Researcher: The target is the protein component of ribonuclease P from Synergistota: MRAFFIFPSQDRLKKGWQFDQVFRTGRRESGALVRLLFMVSPDGQTRYGVAVGKQQGTSPLRSRGKRLLRESLRRLRPWVKDGFWIVCMIKSNALGSGAKEVYQDMAKLFKRAGLLKSEWPGPDWFVDRRQGRR

The starting design is an 82-residue minibinder: DPEVDELEAYLMKKASEYGKEYLGVDLNDINIFIAESEGGFWLLITSLKGDPLFYAFINSEESVKKAIKKAKKSVKEKLAAQ

Structure prediction before any mutation:
């Protein structure tokens, strides 16, 4: 079993109180396919949570929504600033979109929210292959 | 996680069966999201603009039923206040 849900444990929102703080106090950004709730982190680390919408009612569609969010985050994560807790939400209308479109919408929101480092090379779908071992 | 996946499916089935009627609001006026967390998941209900209207932690069928009952009051009140 392999999936794109793999983030290091320290990079994930896991505890209920963490989600509660983001839901209660977080700032909002909304795009055509993705929404963000985010806050300055109390622990100095950037951590991610993912949420999928209601009209992903079948198991394959729910899995697809999660995969689209996690793949987009995997591509953006090297360029995200430290110090934020971020919940990424995919809207039901995004399930007819490809991973490239979801990534581009998410990247636009991260940029608008001020979450990206200045070194981010832009929204090119293939740029992330330069992050690991180049 | 198979147990979390089954509980999520149970919630989605209940929301689909009882959503409009159970929540007392038009489902076209809200968005419902599920966020994975340790030991379960968070139910999040927002306005169409993305404002949080209700959230609750779900870890059992009992917590699903409790959350739906509480959401009915909270969502209706917050939508009316806009």
């Amino acid at each position: 079993m392999r999936a794109f849900f793999i983030f290091p444990s320290q990079d994930r929102l896991k505890k209920g109180w963490q989600f509660d703080q983001v839901f209660r106090t977080g700032r909002r950004e909304s795009g055509a396919l993705v929404r963000l709730l985010f806050m300055v982190s109390p622990d100095g680390q950037t951590r991610y949570g993912v949420a999928v919408g209601k009209q992903q009612g079948t198991s394959p569609l729910r899995s697809r929504g999660k995969r689209l969010l996690r793949e987009s985050l995997r591509r953006l994560r090297p360029w995200v600033k430290d110090g934020f807790w971020i919940v990424c939400m995919i809207k039901s209308n995004a399930l007819g979109s490809g991973a490239k479109e979801v990534y581009q919408d998410m990247a636009k929101l991260f940029k608008r929210a001020g979450l990206l480092k200045s070194e981010w090379p832009g929204p090119d779908w293939f740029v992330d292959r330069r992050q690991g071992r180049r | 996680d198979p147990e979390v996946d089954e509980l999520e499916a149970y919630l989605m089935k209940k929301a689909s069966e009882y959503g409009k009627e159970y929540l007392g609001v038009d489902l076209n006026d809200i968005n419902i999201f599920i966020a994975e967390s340790e030991g379960g998941f968070w139910l999040l209900i927002t306005s169409l603009k993305g404002d949080p209207l209700f959230y609750a932690f779900i870890n059992s069928e009992e917590s699903v039923k409790k959350a739906i009952k509480k959401a009915k009051k909270s969502v209706k009140e917050k939508l009316a206040a806009q």

Where do they meet?

Modeller: The binder's first strand pairs with the target's backbone at Val52 and Lys54. Its sheet covers target Phe19 and Phe23, while its first helix faces target Arg62 and Lys66. All structures and outcomes here are computed, with no experimental measurement behind them.

Researcher: What does N31E do, on the binder's first strand?

Modeller: It is predicted to boost binding greatly, giving us the current lead. Asn31 only grazes target Arg35, whereas Glu31 forms a salt bridge with it. Extra reach and a negative charge probably suit this basic spot.

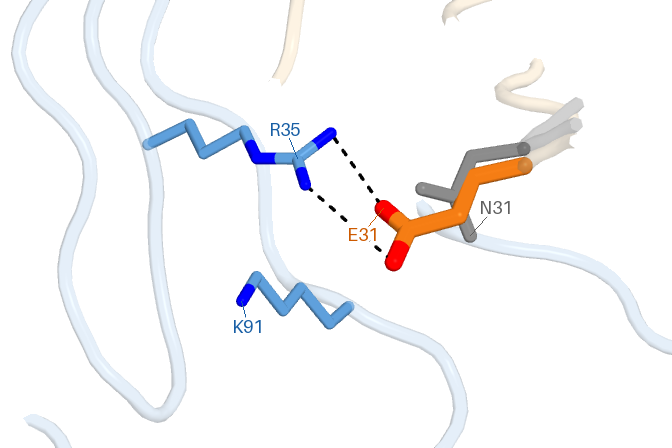
N31E, with the old side chain in gray, the new one in orange, and target Arg35 and Lys91 in blue. The close-ups each come from a single predicted structure, whose polar contacts are dashed; the text goes by what most predictions agree on, which may be fewer bonds.

Researcher: And A35W, further along that strand?

Modeller: The modelled interaction gets much weaker, so Ala35 stays. Its methyl group nestles against target Phe19 and Ala51. Tryptophan may simply be too large, but the variant cannot be placed reliably on the target, so its contacts are unknown.

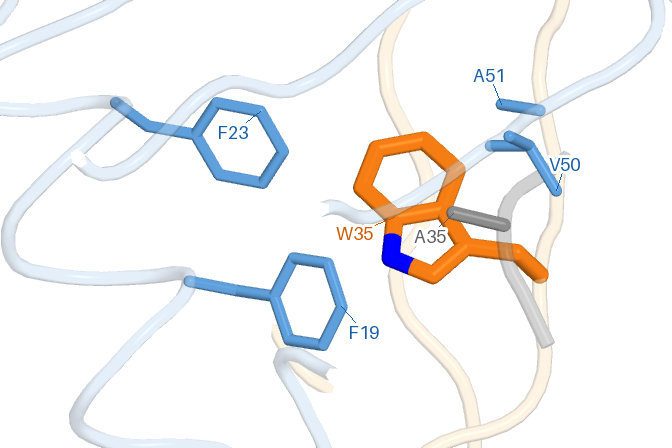
A35W with target Phe19, Phe23, Val50 and Ala51.

Researcher: What about K20Q, in the binder's first helix?

Modeller: Predicted binding is essentially unchanged, and the lead keeps Lys20. Neither side chain makes lasting contact with the target.

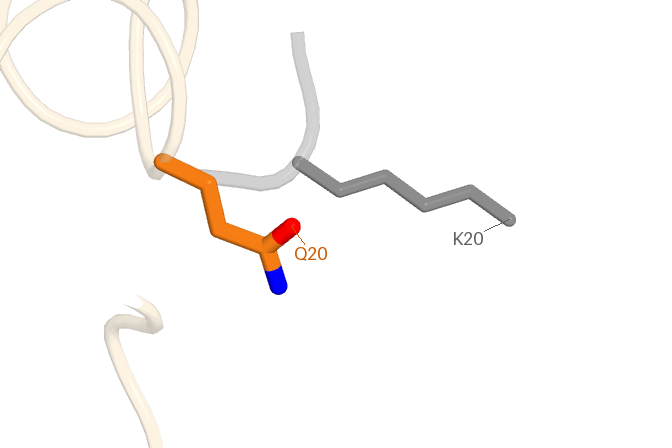
K20Q, with the old binder overlaid on the new pose and no target residue near enough to draw.

Researcher: How does Y55F fare, on the third strand?

Modeller: Expected affinity holds about level, so Tyr55 remains. Removing the hydroxyl costs a hydrogen bond to target Asp20, but the ring still lies against target Asp20 and Phe23 and also meets Arg24. That hydrogen bond appears dispensable.

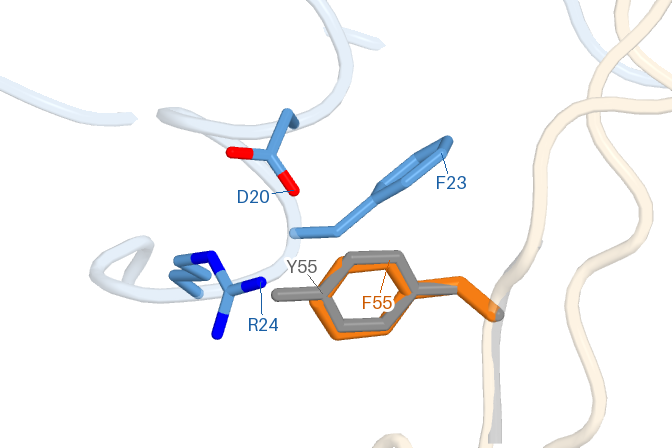
Y55F with target Asp20, Phe23 and Arg24.

Researcher: And W42L, on the second strand?

Modeller: This mutation is expected to reduce affinity and is dropped. Trp42 spreads across Gly16, Phe19, Asp20 and Phe23 on a target helix, while leucine reaches only Phe19. Being hydrophobic seems insufficient without the indole's broad face.

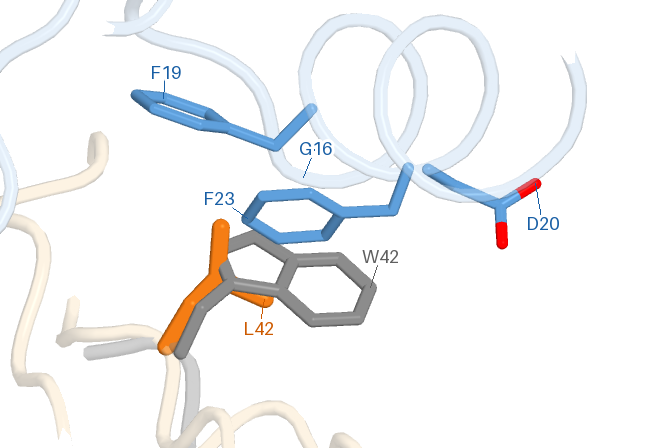
W42L with target Gly16, Phe19, Asp20 and Phe23.

Researcher: Returning to binder position 31, what does E31I do?

Modeller: It is predicted to diminish binding, so Glu31 stays. The salt bridge to target Arg35 gives way to glancing contact with Arg35 and Lys91. Isoleucine has no charge to offer these basic neighbours, which probably explains the loss.

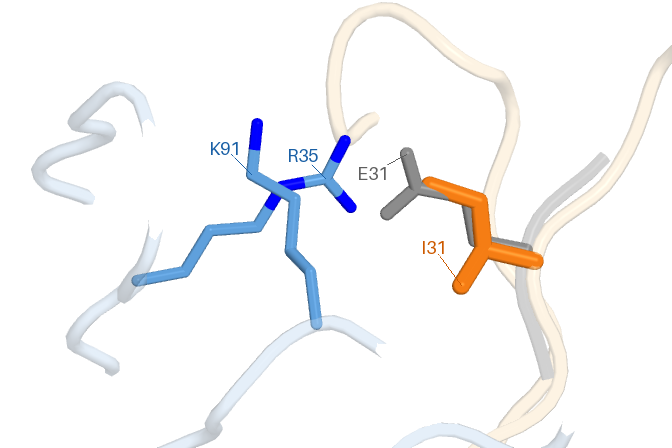
E31I with target Arg35 and Lys91.

Researcher: What about E38W, in the loop after the first strand?

Modeller: The modelled interaction gets weaker, and Glu38 is retained. The backbone hydrogen bond to target Lys14 survives, but tryptophan loses the salt bridge to Lys15 and the close fit against both lysines. An acid seems the better partner for this positive loop.

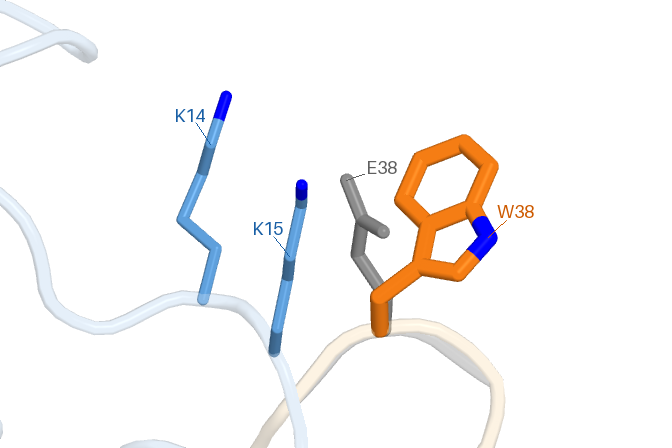
E38W with target Lys14 and Lys15.

Researcher: And A35L, back on the first strand?

Modeller: It is expected to reduce affinity, so alanine stays. Leucine touches target Phe19 and Ala51 just as alanine does, but nearby contacts disappear, including binder Ser37 with target Phe19. Taken with the tryptophan result, this suggests there is little spare room.

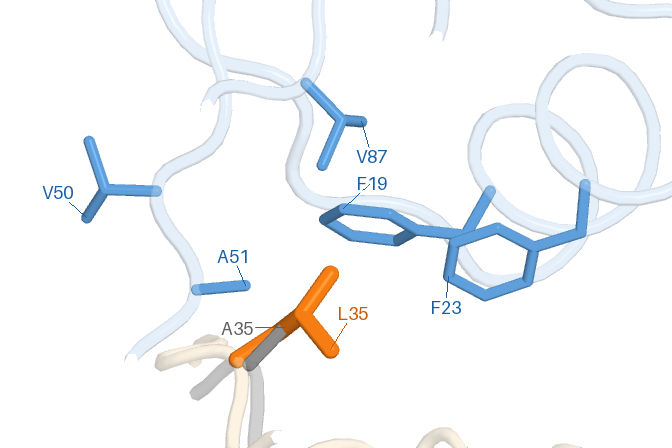
A35L with target Phe19, Phe23, Val50, Ala51 and Val87.

Researcher: What happens with S16V, in the first helix?

Modeller: The modelled interaction gets stronger, and this becomes the current lead. Serine just brushes target Gln56, whereas valine rests against target Lys54, plausibly on its hydrocarbon stem. The helix's salt bridges also shift: binder Asp5 leaves target Arg62 and binder Glu8 leaves target Lys54, both for Lys66. The gain may therefore extend beyond the new contact.

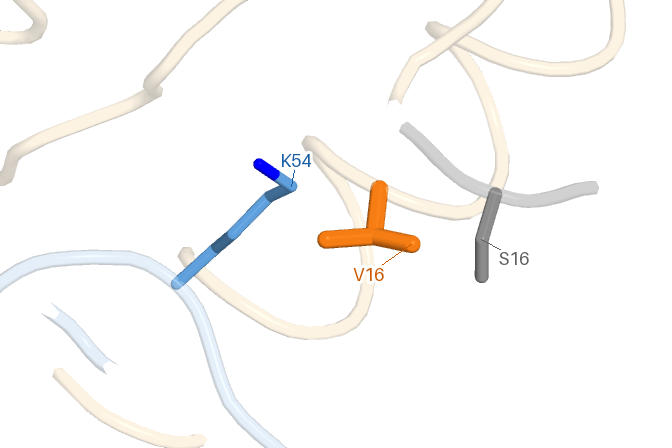
S16V with target Lys54, the old binder overlaid on the new pose.

Researcher: And T46I, on the second strand?

Modeller: That is predicted to diminish binding sharply, so Thr46 remains. Threonine hydrogen-bonds to target Arg35, while isoleucine finds no consistent partner, and binder Trp42 loses contact with target Gly16 and Phe19. Threonine and isoleucine are both beta-branched, which points to the missing hydroxyl or the added bulk.

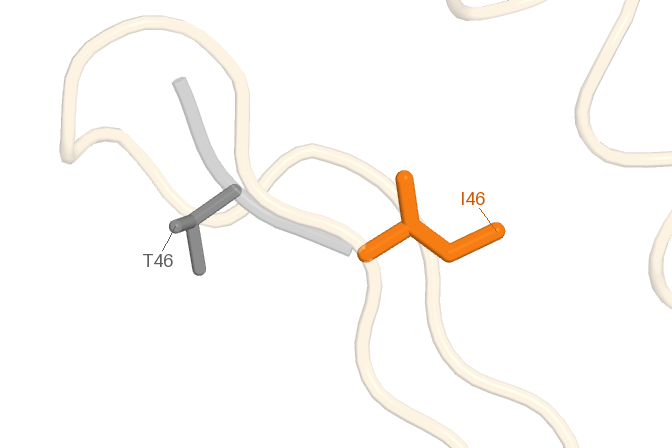
T46I, with the old binder overlaid on the new pose and no target residue near enough to draw.

Researcher: This round pairs E8D in the first helix with P52V in a loop. What follows?

Modeller: Together they are expected to enhance affinity, and both join the current lead. Asp8 keeps glutamate's salt bridges to target Arg62 and Lys66, and Val52 touches target Leu37 as proline does. The contacts do not explain the gain, and neither mutation can be credited alone.

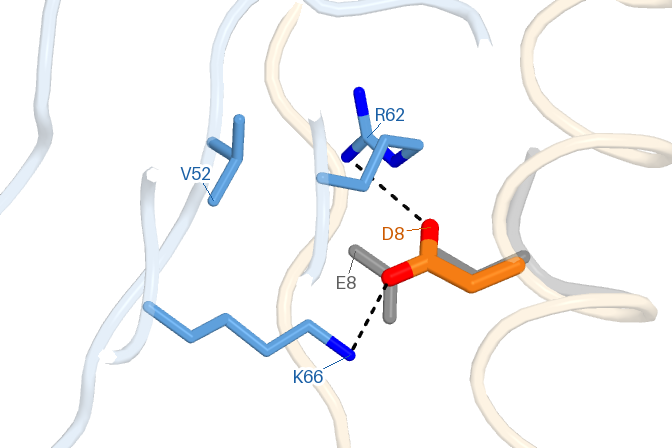
E8D with target Val52, Arg62 and Lys66.

Researcher: What about D51F, in the loop before the third strand?

Modeller: The modelled interaction gets far weaker, so Asp51 stays. Phenylalanine can lean on target Arg28 but cannot replace aspartate's salt bridge to it. Binder Asp5 and Asp8 also lose their bridges to target Lys66. Charge pairing apparently matters more here than added surface.

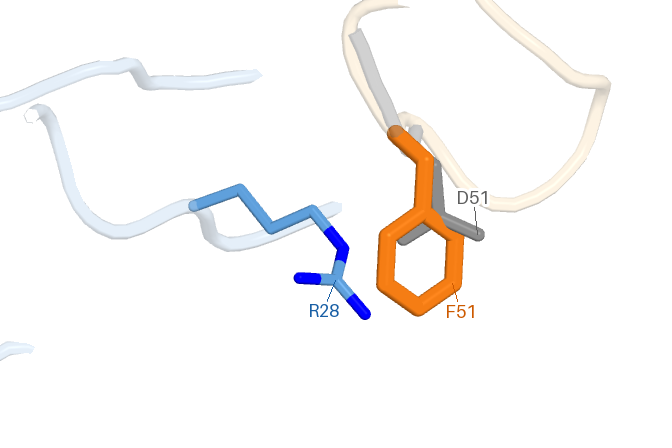
D51F with target Arg28.

Researcher: And V16M, in the first helix?

Modeller: Predicted binding hardly moves, and the lead keeps Val16. Methionine also lies against target Lys54, so either nonpolar side chain seems adequate.

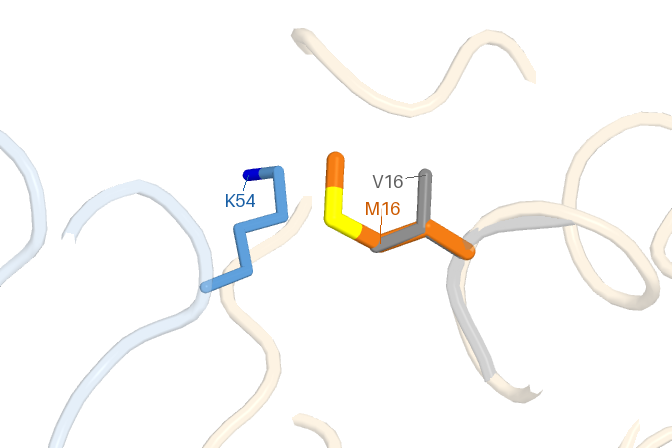
V16M with target Lys54.

Researcher: How does W42N fare, on the second strand?

Modeller: It is expected to reduce affinity substantially and is set aside. In the current lead, Trp42 covers target Gly16, Phe19 and Phe23. Asparagine still reaches the phenylalanines, but a small polar amide is probably a poor cover for aromatic rings. Like leucine, it lacks tryptophan's breadth.

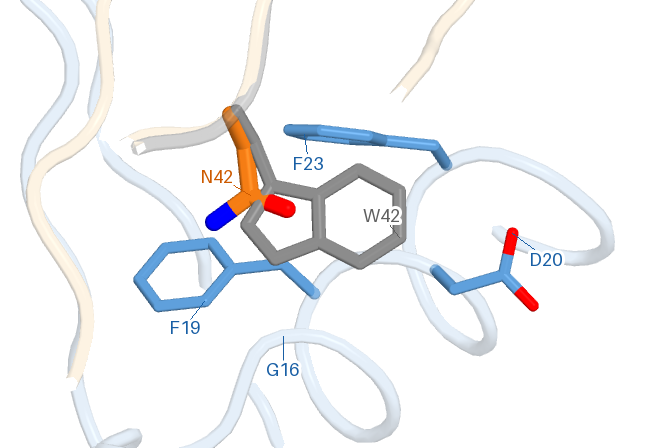
W42N with target Gly16, Phe19, Asp20 and Phe23.

Researcher: What about E31Q with S47Y, on the first and second strands?

Modeller: The pair is predicted to diminish binding greatly, so neither is carried forward. In the current lead, Glu31 hydrogen-bonds to target Ser92, whereas Gln31 bonds to target Arg35. Binder position 47 keeps its backbone hydrogen bond to Arg35, while binder Asp5 and Asp8 lose their bridges to target Lys66. Lost charge, tyrosine's bulk or both could be responsible.

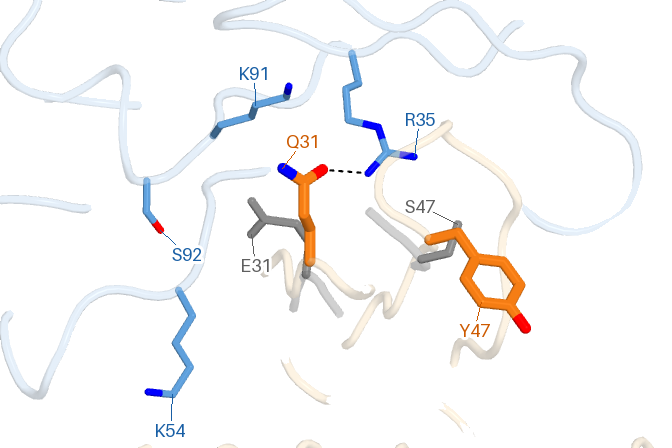
E31Q and S47Y with target Arg35, Lys54, Lys91 and Ser92.

Researcher: And L44Y, on the second strand?

Modeller: The modelled interaction gets much weaker, and Leu44 stays. Leucine sits against target Phe23. Tyrosine additionally reaches target Leu37 and Met89, but binder Val52 loses Leu37 and binder Tyr55 loses target Arg24. The larger ring may crowd its neighbours or bury its hydroxyl unfavorably, so wider contact need not mean a better fit.

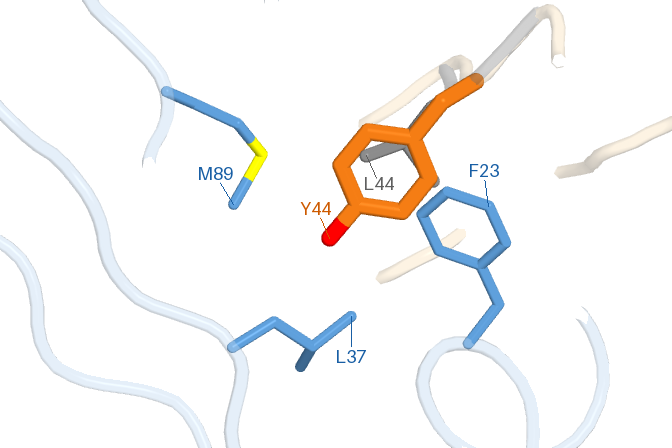
L44Y with target Phe23, Leu37 and Met89.

Researcher: Which design ranks highest overall?

Modeller: The one carrying E8D, S16V, N31E and P52V. Its interface is confidently modelled, and its predicted binding is far stronger than the starting design's. Its sequence is: DPEVDELDAYLMKKAVEYGKEYLGVDLNDIEIFIAESEGGFWLLITSLKGDVLFYAFINSEESVKKAIKKAKKSVKEKLAAQ

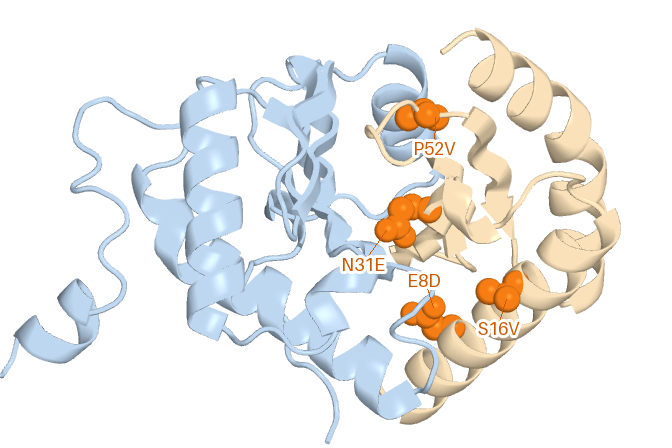
The final complex, with the target in pale blue, the binder in pale orange and side chains that differ from the start as orange spheres.

Researcher: So what does this target want from a binder?

Modeller: The predictions favor a closely fitted hydrophobic core bordered by acids. Binder Ile32 and Ile34 pair with the target's backbone, while Phe33 lies over target Ala51 and Met89. Against target Phe19 and Phe23, the preferred binder residues are a broad tryptophan at 42, a small alanine at 35 and leucine at 44, with tyrosine or phenylalanine at 55.

Around that core, the predictions favor binder Glu31 near target Arg35 and Ser92, Glu38 against target Lys15, Asp51 against target Arg28, and Thr46 hydrogen-bonded to target Arg35. The binder's helix offers acids at 5 and 8 to the target's Arg62 and Lys66 patch, and valine or methionine at 16 to target Lys54.

They argue against adding bulk at binder positions 35 or 44, shrinking Trp42, or making positions 31, 38, 46 or 51 hydrophobic.